Q: The target is the Large ribosomal subunit protein bL12 C-terminal domain-containing protein, from Chloroflexota.
Target sequence: MPTEAEFLALQSRVSELEDRLQFLYRRLGIDYADPGSDPALSSQFQDALRRGNKIEAIKIYRESTGVGLAEAKRAVDEIEVRLGH
Starting antibody, heavy and light chains, each numbered straight along its own chain: VH: DVQLQESGPSLVKPSQTLSLTCSVTGDSIGNFEWSWIRKFPGNRLEYMGFVGYRKKTYYNPSLKSRISITRDTSKNQYYLDLNSVTTEDTATYYCANGDLVYWGQGTLVTVSA VL: DIVLTQSPATLSVTPGNSVSLSCRASQSVEAKLHWYQQKSHESPRLLIKYVIQLESGIPSRFSGSGSGTDFTLSINSVETEDFGMYFCQQRLNNSYTFGGGTKLEIK

Backbone model:
């Protein structure tokens, strides 16, 4: 088990790495959700749900998480209920 | 080492555009993101925005499209334009790099009739 | 908007004593919280980035702690050169905001 100090150091390092990654994507002209971000928060995912394109939303979810189709469909169904789509 | 220096008028009349220049030495501005920050009387700091690669910008929503940050890599300078100023825009204006490590010395701009 | 609330507004201390400055965020900023010092007639100076990471050239008597919404800057054995303003700053989602500041002054 990490100590409290070790855990804080990891959180600090992860936040820094996320910012460095976001900077690289801005430099490349590409929007990128931070690693570990909830896919439901990405603009592409939310735009797909807003348009009613659930198939596209499932595809985006799979690409960002790496999970299988059945798991992605269940997750997207749950997200749709929670967000009121 | 990177050095930043603000320049521009110290007095601007209400309704005019406040225009400032940041001159950067020690590196090319084309490689990084570049910020403007201001400090109001009473020591409140406000992040105003940045300009970066391909002239991409971020602006503080509180400035409601009154703000424009631009750059000129051939002069190694970047600029702040703040339109339609009021006395509430009286502040010390700082230029800084994108991660706010290197700062200019700041320039006081007073907005007064 | 994420609001950062610093307390106390003013902190009077005798050199040699230790102090802690508080910064509270209106919502989680993860570990994307930074600390700045600004002395009279100077530009802000980065002290600590990402809650705990001491910037190069900053004395080890400065330290940071906290996570999420509650953060602390600690100064162990305050020196006369430490008096001035201290600001926290968050950089979540490109919405950069500063706290209102704490003035550290001689008692």
């Amino acid at each position: 088990m990490p100590t409290e100090a070790e855990f804080l150091a990891l959180q600090s390092r992860v936040s820094e790495l996320e910012d460095r990654l976001q900077f690289l994507y801005r430099r490349l002209g590409i929007d990128y959700a931070d690693p570990g971000s909830d896919p439901a928060l990405s603009s592409q995912f939310q735009d797909a749900l807003r348009r009613g394109n659930k198939i596209e939303a499932i595809k985006i979810y799979r690409e960002s998480t790496g999970v299988g189709l059945a798991e992605a469909k269940r997750a997207v169904d749950e997200i749709e209920v929670r967000l009121g789509h | 080492d990177v050095q930043l220096q603000e320049s521009g008028p110290s007095l601007v009349k209400p309704s005019q555009t406040l225009s400032l220049t940041c001159s950067v030495t020690g590196d090319s501005i084309g490689n990084f993101e570049w910020s403007w920050i201001r400090k109001f009387p009473g020591n409140r700091l406000e992040y105003m925005g940045f300009v970066g690669y391909r002239k991409k910008t971020y602006y503080n929503p509180s400035l409601k499209s009154r703000i424009s940050i631009t750059r000129d890599t051939s002069k190694n300078q970047y600029y702040l334009d703040l339109n339609s100023v009021t006395t509430e825009d009286t502040a010390t204006y700082y230029c800084a790099n994108g991660d706010l490590v290197y700062w200019g010395q700041g320039t006081l701009v007073t907005v007064s009739a | 908007d994420i609001v950062l609330t610093q307390s106390p507004a003013t902190l009077s201390v005798t050199p040699g004593n230790s102090v802690s400055l508080s910064c509270r965020a209106s919502q989680s900023v993860e570990a994307k919280l930074h600390w700045y010092q600004q002395k009279s007639h100077e530009s802000p100076r980065l002290l600590i980035k990402y809650v705990i990471q001491l910037e190069s050239g900053i004395p080890s008597r400065f330290s940071g702690s906290g996570s999420g919404t509650d953060f602390t800057l600690s100064i162990n054995s305050v020196e006369t050169e430490d008096f001035g303003m201290y600001f926290c700053q968050q950089r979540l989602n490109n919405s950069y905001t500063f706290g209102g500041g704490t003035k550290l002054e001689i008692k």
Every structure and every binding outcome discussed here comes from computer modelling, not from measurement.

Q: Take F to D at position 32 of the heavy chain, in the first CDR loop. Rate its predicted effect on binding: helps, hurts, or neutral?

A: Helps. Heavy-chain D32 is predicted to bind better than F32, and it becomes part of the running best. The old F32 has no lasting contact with the target, while D32 just grazes the target's F23. More changes around it: heavy-chain E33, already salt-bridged to the target's R26, now also rests against it, heavy-chain Y53 reaches F23, and the side chain of heavy-chain R54 hydrogen-bonds to the backbone of R26. A likely reason is charge, since an acidic residue suits a patch holding the target's R26 and R27 better than a greasy ring with nothing to cover.

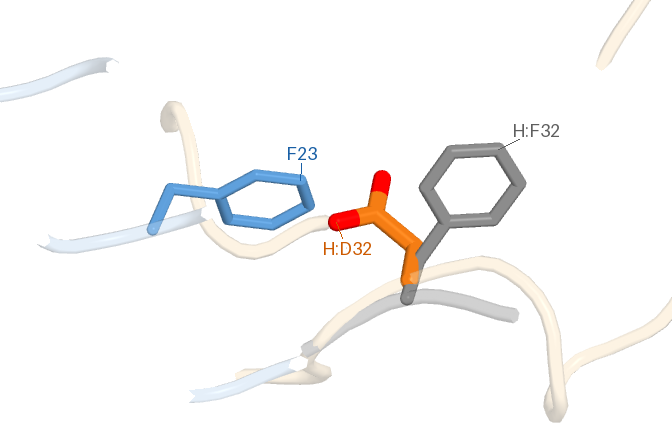
Heavy-chain F to D at position 32 beside the target's F23, with the old side chain in gray, the new one in orange and the target in blue. Throughout, dashed lines are the polar contacts of just the one model drawn; a bond that most other predictions lack is treated as absent in the text.

Q: Next, R to F at position 54 of the heavy chain, in the second CDR loop. Is the predicted binding to the target going down?

A: No, it stays level, so R54 remains in the running best. The R54 side chain hydrogen-bonds to the backbone of the target's R26 and R27. F54 cannot do that, but its ring lies against the target's L28 and G29. The new nonpolar contact probably pays for the lost hydrogen bonds.

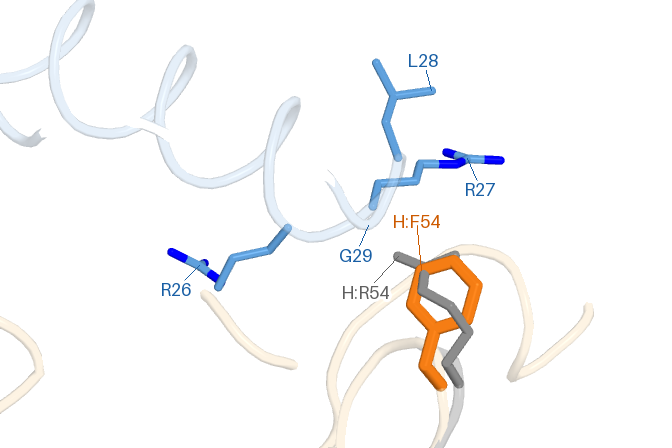
Heavy-chain R to F at position 54, with the target's R26, R27, L28 and G29.

Q: Now the light chain: K to R at position 32, in its first CDR loop. Does this substitution make the modelled association less stable?

A: No, its predicted stability is about the same, and K32 stays for now. K32 forms salt bridges with the target's E18 and D19 and lies along S15 and D19. R32 does all of this too, as expected when one positive side chain replaces another. The one loss is next door, where the backbone of light-chain A31 no longer hydrogen-bonds to the target's S15.

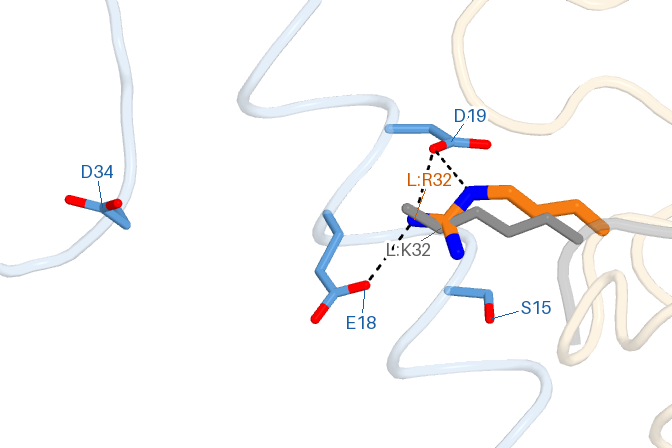
Light-chain K to R at position 32, with the target's S15, E18, D19 and D34.

Q: Consider a mutant with four substitutions: N to T at 31 and D to S at 32 in the heavy chain, Y to R at 50 and I to L at 52 in the light chain. Rate the predicted effect: helps, hurts, or neutral?

A: Hurts, and by a large predicted margin; the running best is unchanged. In the heavy chain, N31 gives up a hydrogen bond from its backbone to the target's R27, and S32 loses even D32's light touch on F23. Heavy-chain R54 also drops its bond to the backbone of R26. In the light chain, R50 swaps Y50's hydrogen bond to D19 for a salt bridge, but light-chain K32 pulls away from the surfaces of S15 and D19, keeping only a new hydrogen bond to S15. L52 trades contact with A9 for L8 and still touches S12. One possible reason is that R50 and K32, both positive, disturb each other, but four changes made together leave the blame unassigned.

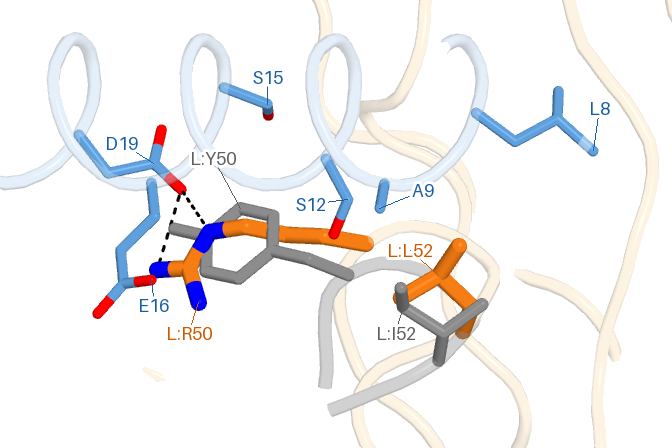
Light-chain Y to R at position 50 and I to L at position 52, with the target's L8, A9, S12, S15, E16 and D19.

Q: Back to heavy-chain position 54, this time R to Y. After this substitution, does the predicted binding go down?

A: No, it holds level, and R54 stays. Y54 keeps a side-chain hydrogen bond to the backbone of R27, loses the one to R26, and settles against L28 and G29. Tyrosine offers both a ring and a hydroxyl, which may be why it can stand in for arginine here.

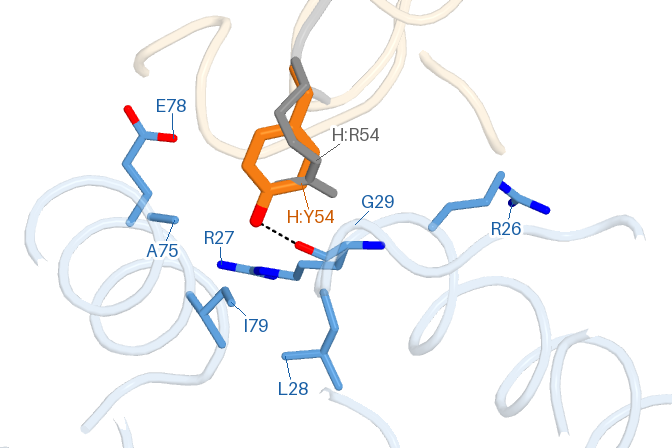
Heavy-chain R to Y at position 54, with the target's R26, R27, L28, G29, A75, E78 and I79.

Q: And I to L at position 52 of the light chain, in the second CDR loop, made alone. Does it make the predicted association less stable?

A: No, stability is predicted to be about the same, and I52 is kept. I52 sits against the target's A9 and S12; L52 covers both and reaches L8 as well. The two side chains are equally nonpolar and alike in size, so a level result is no surprise. It also suggests that this substitution alone doesn't account for the poor four-way mutant.

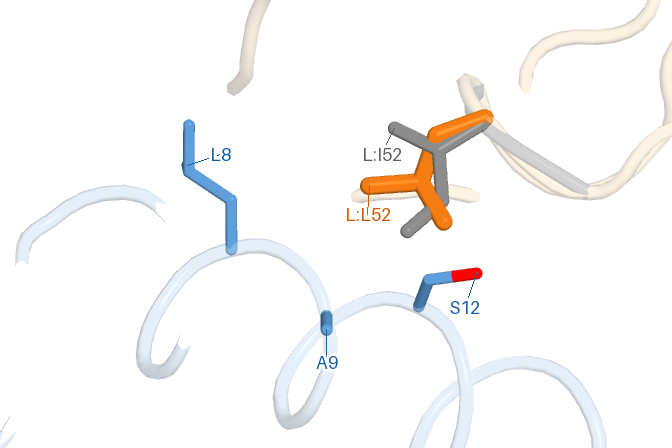
Light-chain I to L at position 52, with the target's L8, A9 and S12.

Q: Another group of four: N to E at 31 and E to D at 33 in the heavy chain, Y to Q at 50 and I to Y at 52 in the light chain. Rate the predicted effect: helps, hurts, or neutral?

A: Hurts, again by a large predicted margin, so none of the four is carried forward. At stake are the backbone hydrogen bond from N31 to R27, the salt bridge from E33 to R26, the broad contact of Y50 with S12, S15, E16 and D19, and I52's hold on A9 and S12. The model can't place the mutant reliably on the target, so no new contacts can be read. D33 keeps the negative charge on a shorter side chain and Q50 has no ring, and either might matter, but the predictions don't separate them.

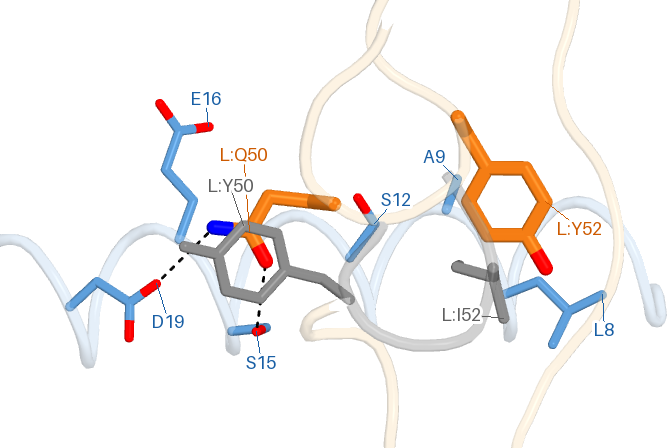
Light-chain Y to Q at position 50 and I to Y at position 52, with the target's L8, A9, S12, S15, E16 and D19.

Q: Try N to G at position 93 of the light chain, in the third CDR loop. Is the predicted binding going down?

A: No, it stays level, and N93 remains. N93 only brushes the target's D34, and G93 has no lasting contact at all. Removing a side chain that does so little should cost little.

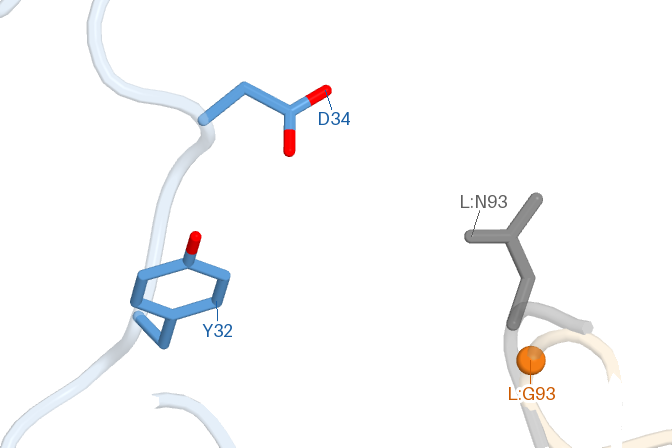
Light-chain N to G at position 93, with the target's Y32 and D34.

Q: Light-chain position 52 once more, now I to V. Does this make the modelled association less stable?

A: No, its predicted stability is about the same, and I52 stays in the running best. V52 is slightly smaller, and it merely skims L8, A9 and S12 where I52 sits firmly against A9 and S12. The spot seems to need a modest nonpolar side chain more than one exact shape.

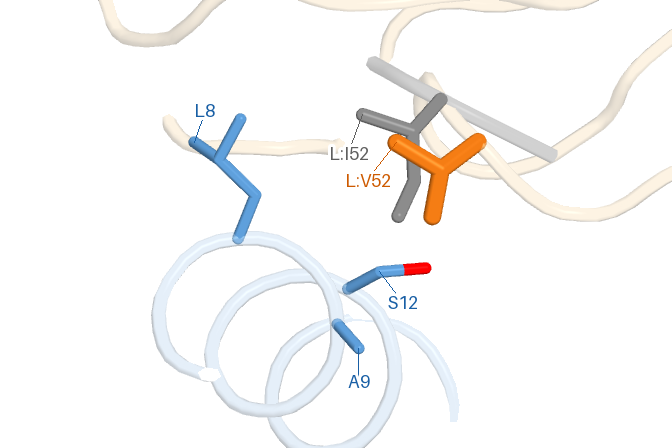
Light-chain I to V at position 52, with the target's L8, A9 and S12.

Q: Now Y to F at position 53 of the heavy chain, together with A to V at 31, K to R at 32 and I to V at 52 in the light chain. Rate the predicted effect: helps, hurts, or neutral?

A: Helps. The mutant is predicted to bind better, and all four substitutions join the running best. Heavy-chain F53 gives up Y53's hydrogen bond to R27 but now lies against R26 as well as F23 and R27. Light-chain V31 stays on the target's Q11, though its backbone loses the bond to S15. R32 keeps the salt bridges to E18 and D19, and its side chain gains a hydrogen bond to the backbone of S15. V52 now sits on L8 instead of A9 and S12. Nearby, light-chain K49 forms a salt bridge with E16, while heavy-chain N31 and D32 press on R27 and F23. K32R and I52V are each level when tried alone on the previous running best, so the gain may come from the other two or from the combination; the predictions don't say which.

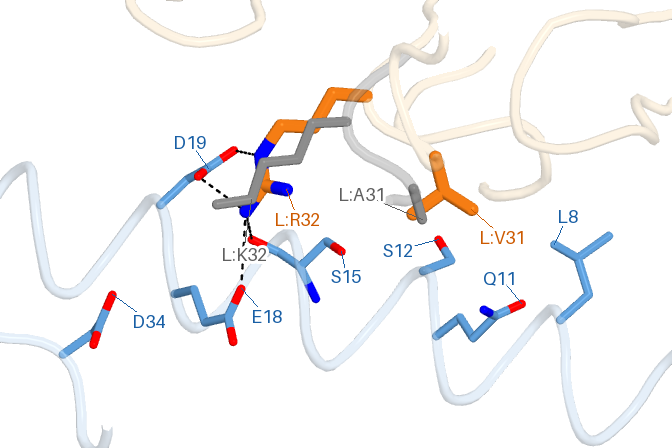
Light-chain K to R at position 32 and A to V at position 31, with the target's L8, Q11, S12, S15, E18, D19 and D34.

Q: On this new running best, take N to Y at position 31 of the heavy chain. After it, does the predicted binding go down?

A: No, it remains level, and N31 is kept. N31 hydrogen-bonds to R27 and rests against it. Y31 loses the bond but keeps the contact, and heavy-chain E33 now touches F23. The larger ring probably makes up for the missing hydrogen bond.

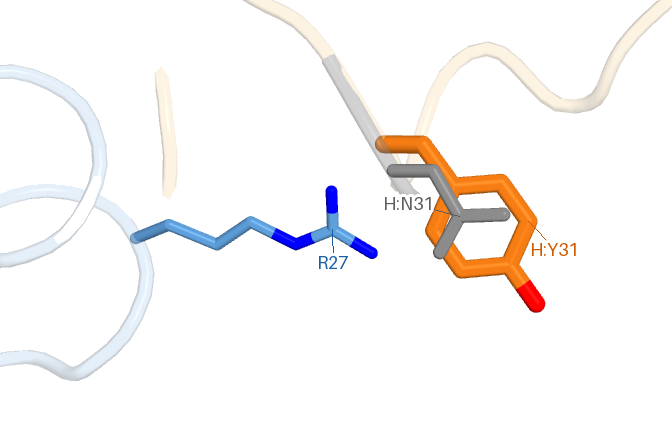
Heavy-chain N to Y at position 31, with the target's R27.

Q: Four together: N to G at 31 and D to E at 32 in the heavy chain, Y to R at 50 and V to A at 52 in the light chain. Do they make the predicted association less stable?

A: Yes, it becomes far less stable by prediction, and the running best stands. G31 and E32 only skim the target where N31 and D32 hold R27 and F23. A52 is nearly off L8, although light-chain V51 moves onto it. R50 gains a salt bridge with D19 and a hydrogen bond to S15, yet its neighbors suffer: R32 loses its bond to the backbone of S15 and its contact along D19, and K49 loses its salt bridge with E16. Smaller side chains at heavy-chain 31 and light-chain 52 plausibly leave gaps, but no single change can be blamed.

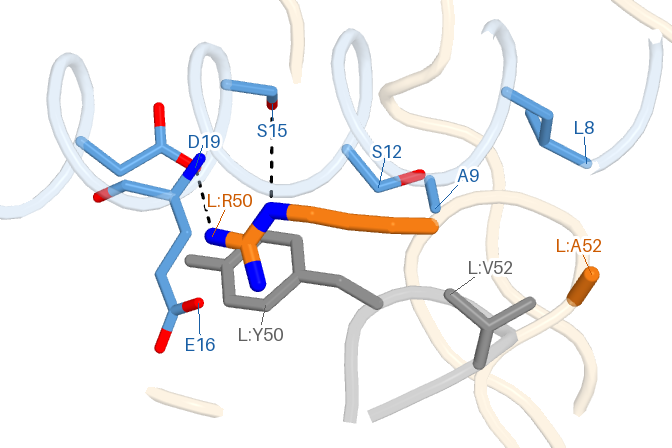
Light-chain Y to R at position 50 and V to A at position 52, with the target's L8, A9, S12, S15, E16 and D19.

Q: R to F at position 54 of the heavy chain again, now on the newer running best. Rate the predicted effect: helps, hurts, or neutral?

A: Neutral, and R54 stays. The exchange is the same as before: hydrogen bonds to the backbone of R26 and R27 give way to contact with L28 and G29. The two kinds of contact seem to be worth about the same in either background.

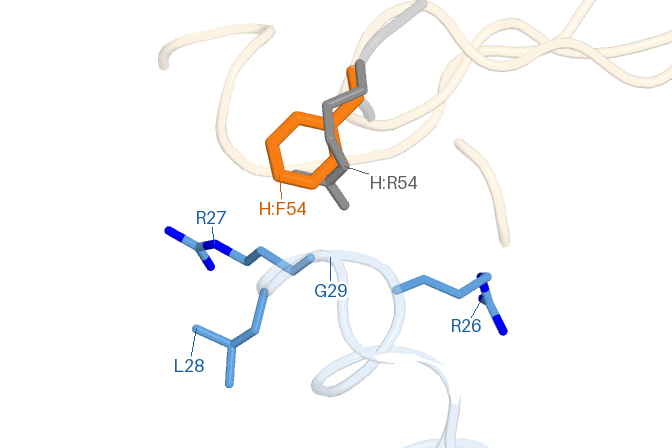
Heavy-chain R to F at position 54 in the newer background, with the target's R26, R27, L28 and G29.

Q: What about N to P at position 31 of the heavy chain? Is the predicted binding going down?

A: Yes, it goes down plainly, so N31 remains. P31 still rests against R27 but loses the hydrogen bond. That loss alone is a weak explanation, since Y31 shares it and holds level. The difference lies nearby: D32 comes off F23, and F53 comes off both F23 and R26, with only a new touch of E33 on F23 in return. Proline's rigid backbone probably reshapes the loop.

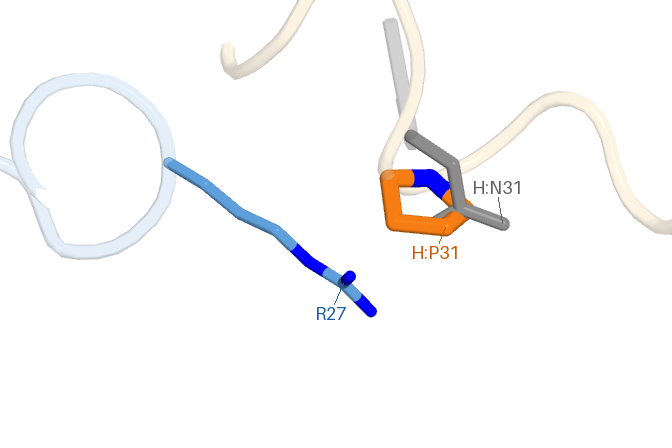
Heavy-chain N to P at position 31, with the target's R27.

Q: Next, D to G at 32 and R to F at 54 in the heavy chain, with R to P at 32 and Y to P at 50 in the light chain. Does this mutant make the modelled association less stable?

A: Yes, much less stable by prediction, and nothing is carried forward. The model finds no dependable placement, so only the losses at risk can be named: D32 on F23, light-chain R32's salt bridges with E18 and D19, and Y50's wide contact with S12, S15, E16 and D19. Heavy-chain R54F is level alone in this same background, so suspicion falls on the other three. Proline at light-chain 32 has no charge to offer the acidic residues, which may be part of the cause.

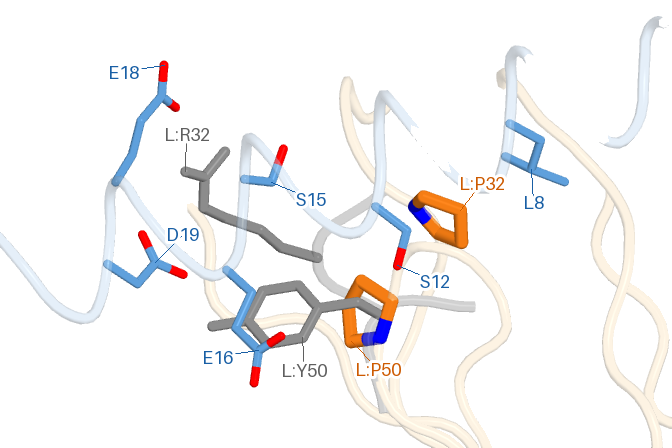
Light-chain Y to P at position 50 and R to P at position 32, with the target's L8, S12, S15, E16, E18 and D19.

Q: Now F to R at 53 in the heavy chain, with V to D at 31, R to V at 32 and V to L at 51 in the light chain. Rate the predicted effect: helps, hurts, or neutral?

A: Hurts, by a large predicted margin; the running best is untouched. Again the modelled pose is too uncertain to show what replaces the old contacts. F53 covers F23, R26 and R27, V31 sits on Q11, R32 pairs with E18 and D19, and V51 just grazes L8. Charge offers a plausible reason: R53 would bring a positive group toward two arginines, while V32 would leave two acids unpaired. The share of each substitution is unknown.

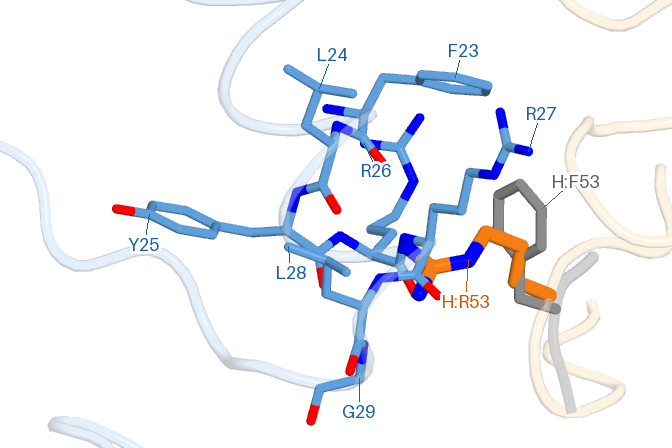
Heavy-chain F to R at position 53, with the target's F23, L24, Y25, R26, R27, L28 and G29.

Q: Y to R at position 50 of the light chain, this time by itself. After it, is the predicted binding going down?

A: Yes, it goes down plainly, and Y50 stays. R50 looks good on its own: it keeps the backbone hydrogen bond to S12 and the contacts with S12, S15, E16 and D19, and turns the hydrogen bond with D19 into a salt bridge. The cost falls on light-chain R32, which loses its hydrogen bond to the backbone of S15 and its contact along S15 and D19. Light-chain Q53 gains only a touch on S12. Two positive side chains probably compete for the same acidic patch.

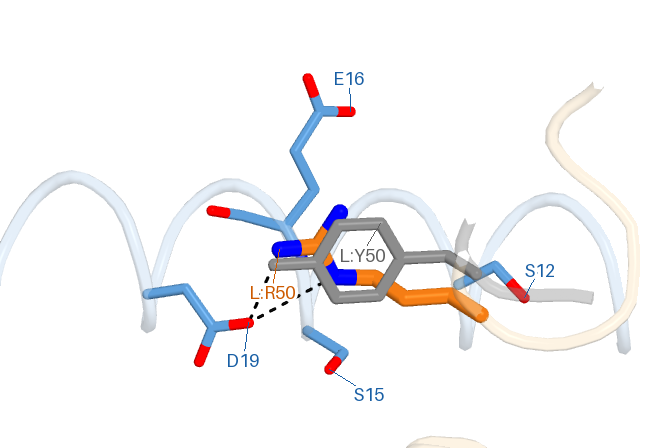
Light-chain Y to R at position 50, with the target's S12, S15, E16 and D19.

Q: Another set: R to F at 54, Y to E at 58 and D to G at 99 in the heavy chain, with L to F at 92 in the light chain. Do they make the predicted association less stable?

A: No, stability is predicted to be about the same, and the running best keeps its residues. F54 makes its familiar trade, backbone hydrogen bonds for contact with L28 and G29. The other three positions have no lasting contact with the target before or after, which probably explains why changing them matters so little.

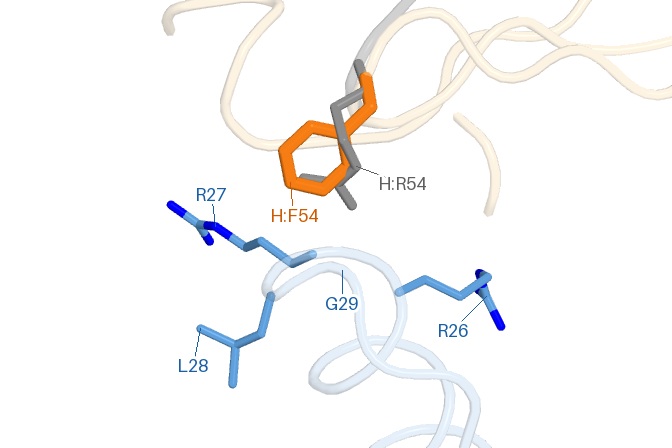
Heavy-chain R to F at position 54, with the target's R26, R27, L28 and G29.

Q: Which design stands at the end?

A: The one with F32D and Y53F in the heavy chain and A31V, K32R and I52V in the light chain. It is predicted to bind far better than the starting antibody, with moderate confidence in its modelled interface.
Final antibody, heavy and light chains: VH: DVQLQESGPSLVKPSQTLSLTCSVTGDSIGNDEWSWIRKFPGNRLEYMGFVGFRKKTYYNPSLKSRISITRDTSKNQYYLDLNSVTTEDTATYYCANGDLVYWGQGTLVTVSA VL: DIVLTQSPATLSVTPGNSVSLSCRASQSVEVRLHWYQQKSHESPRLLIKYVVQLESGIPSRFSGSGSGTDFTLSINSVETEDFGMYFCQQRLNNSYTFGGGTKLEIK

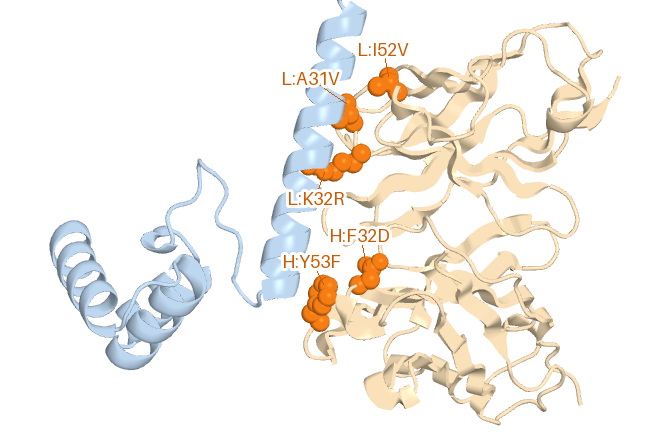
The whole final complex, with the target in pale blue, the binder in pale orange and the side chains that differ from the start as orange spheres.

Q: What does this target want from a binder?

A: The predictions favor matching two patches. Against the target's F23, R26 and R27, the heavy chain does best with acids at 32 and 33 and an aromatic ring at 53. D32 beats F32 outright, while S, E and G there appear only in failing groups. E33 pairs with R26, and its shorter stand-in D is likewise seen only in a failing group. At 31, N and Y serve equally well and P is best avoided. Position 54 is forgiving: R, F and Y are all level.

Against the target's S15, E18 and D19, the light chain needs a positive side chain at 32, either K or R; V and P there occur only in failing groups. Y50 should stay, because R there weakens predicted binding even alone, despite its salt bridge. Position 52 accepts I, L or V beside L8, A9 and S12, while A and Y remain doubtful. Small nonpolar residues suit light-chain 31, next to Q11. K49 and Q53, which bond to E16 and to S12 and E16, are untested but worth keeping.

The main things to avoid are a second positive charge crowding light-chain 32, proline in the contact loops, and, with less certainty, positive charge facing R26 and R27. Positions without lasting contact, such as heavy-chain 58 and 99 and light-chain 92, offer little to gain in these predictions.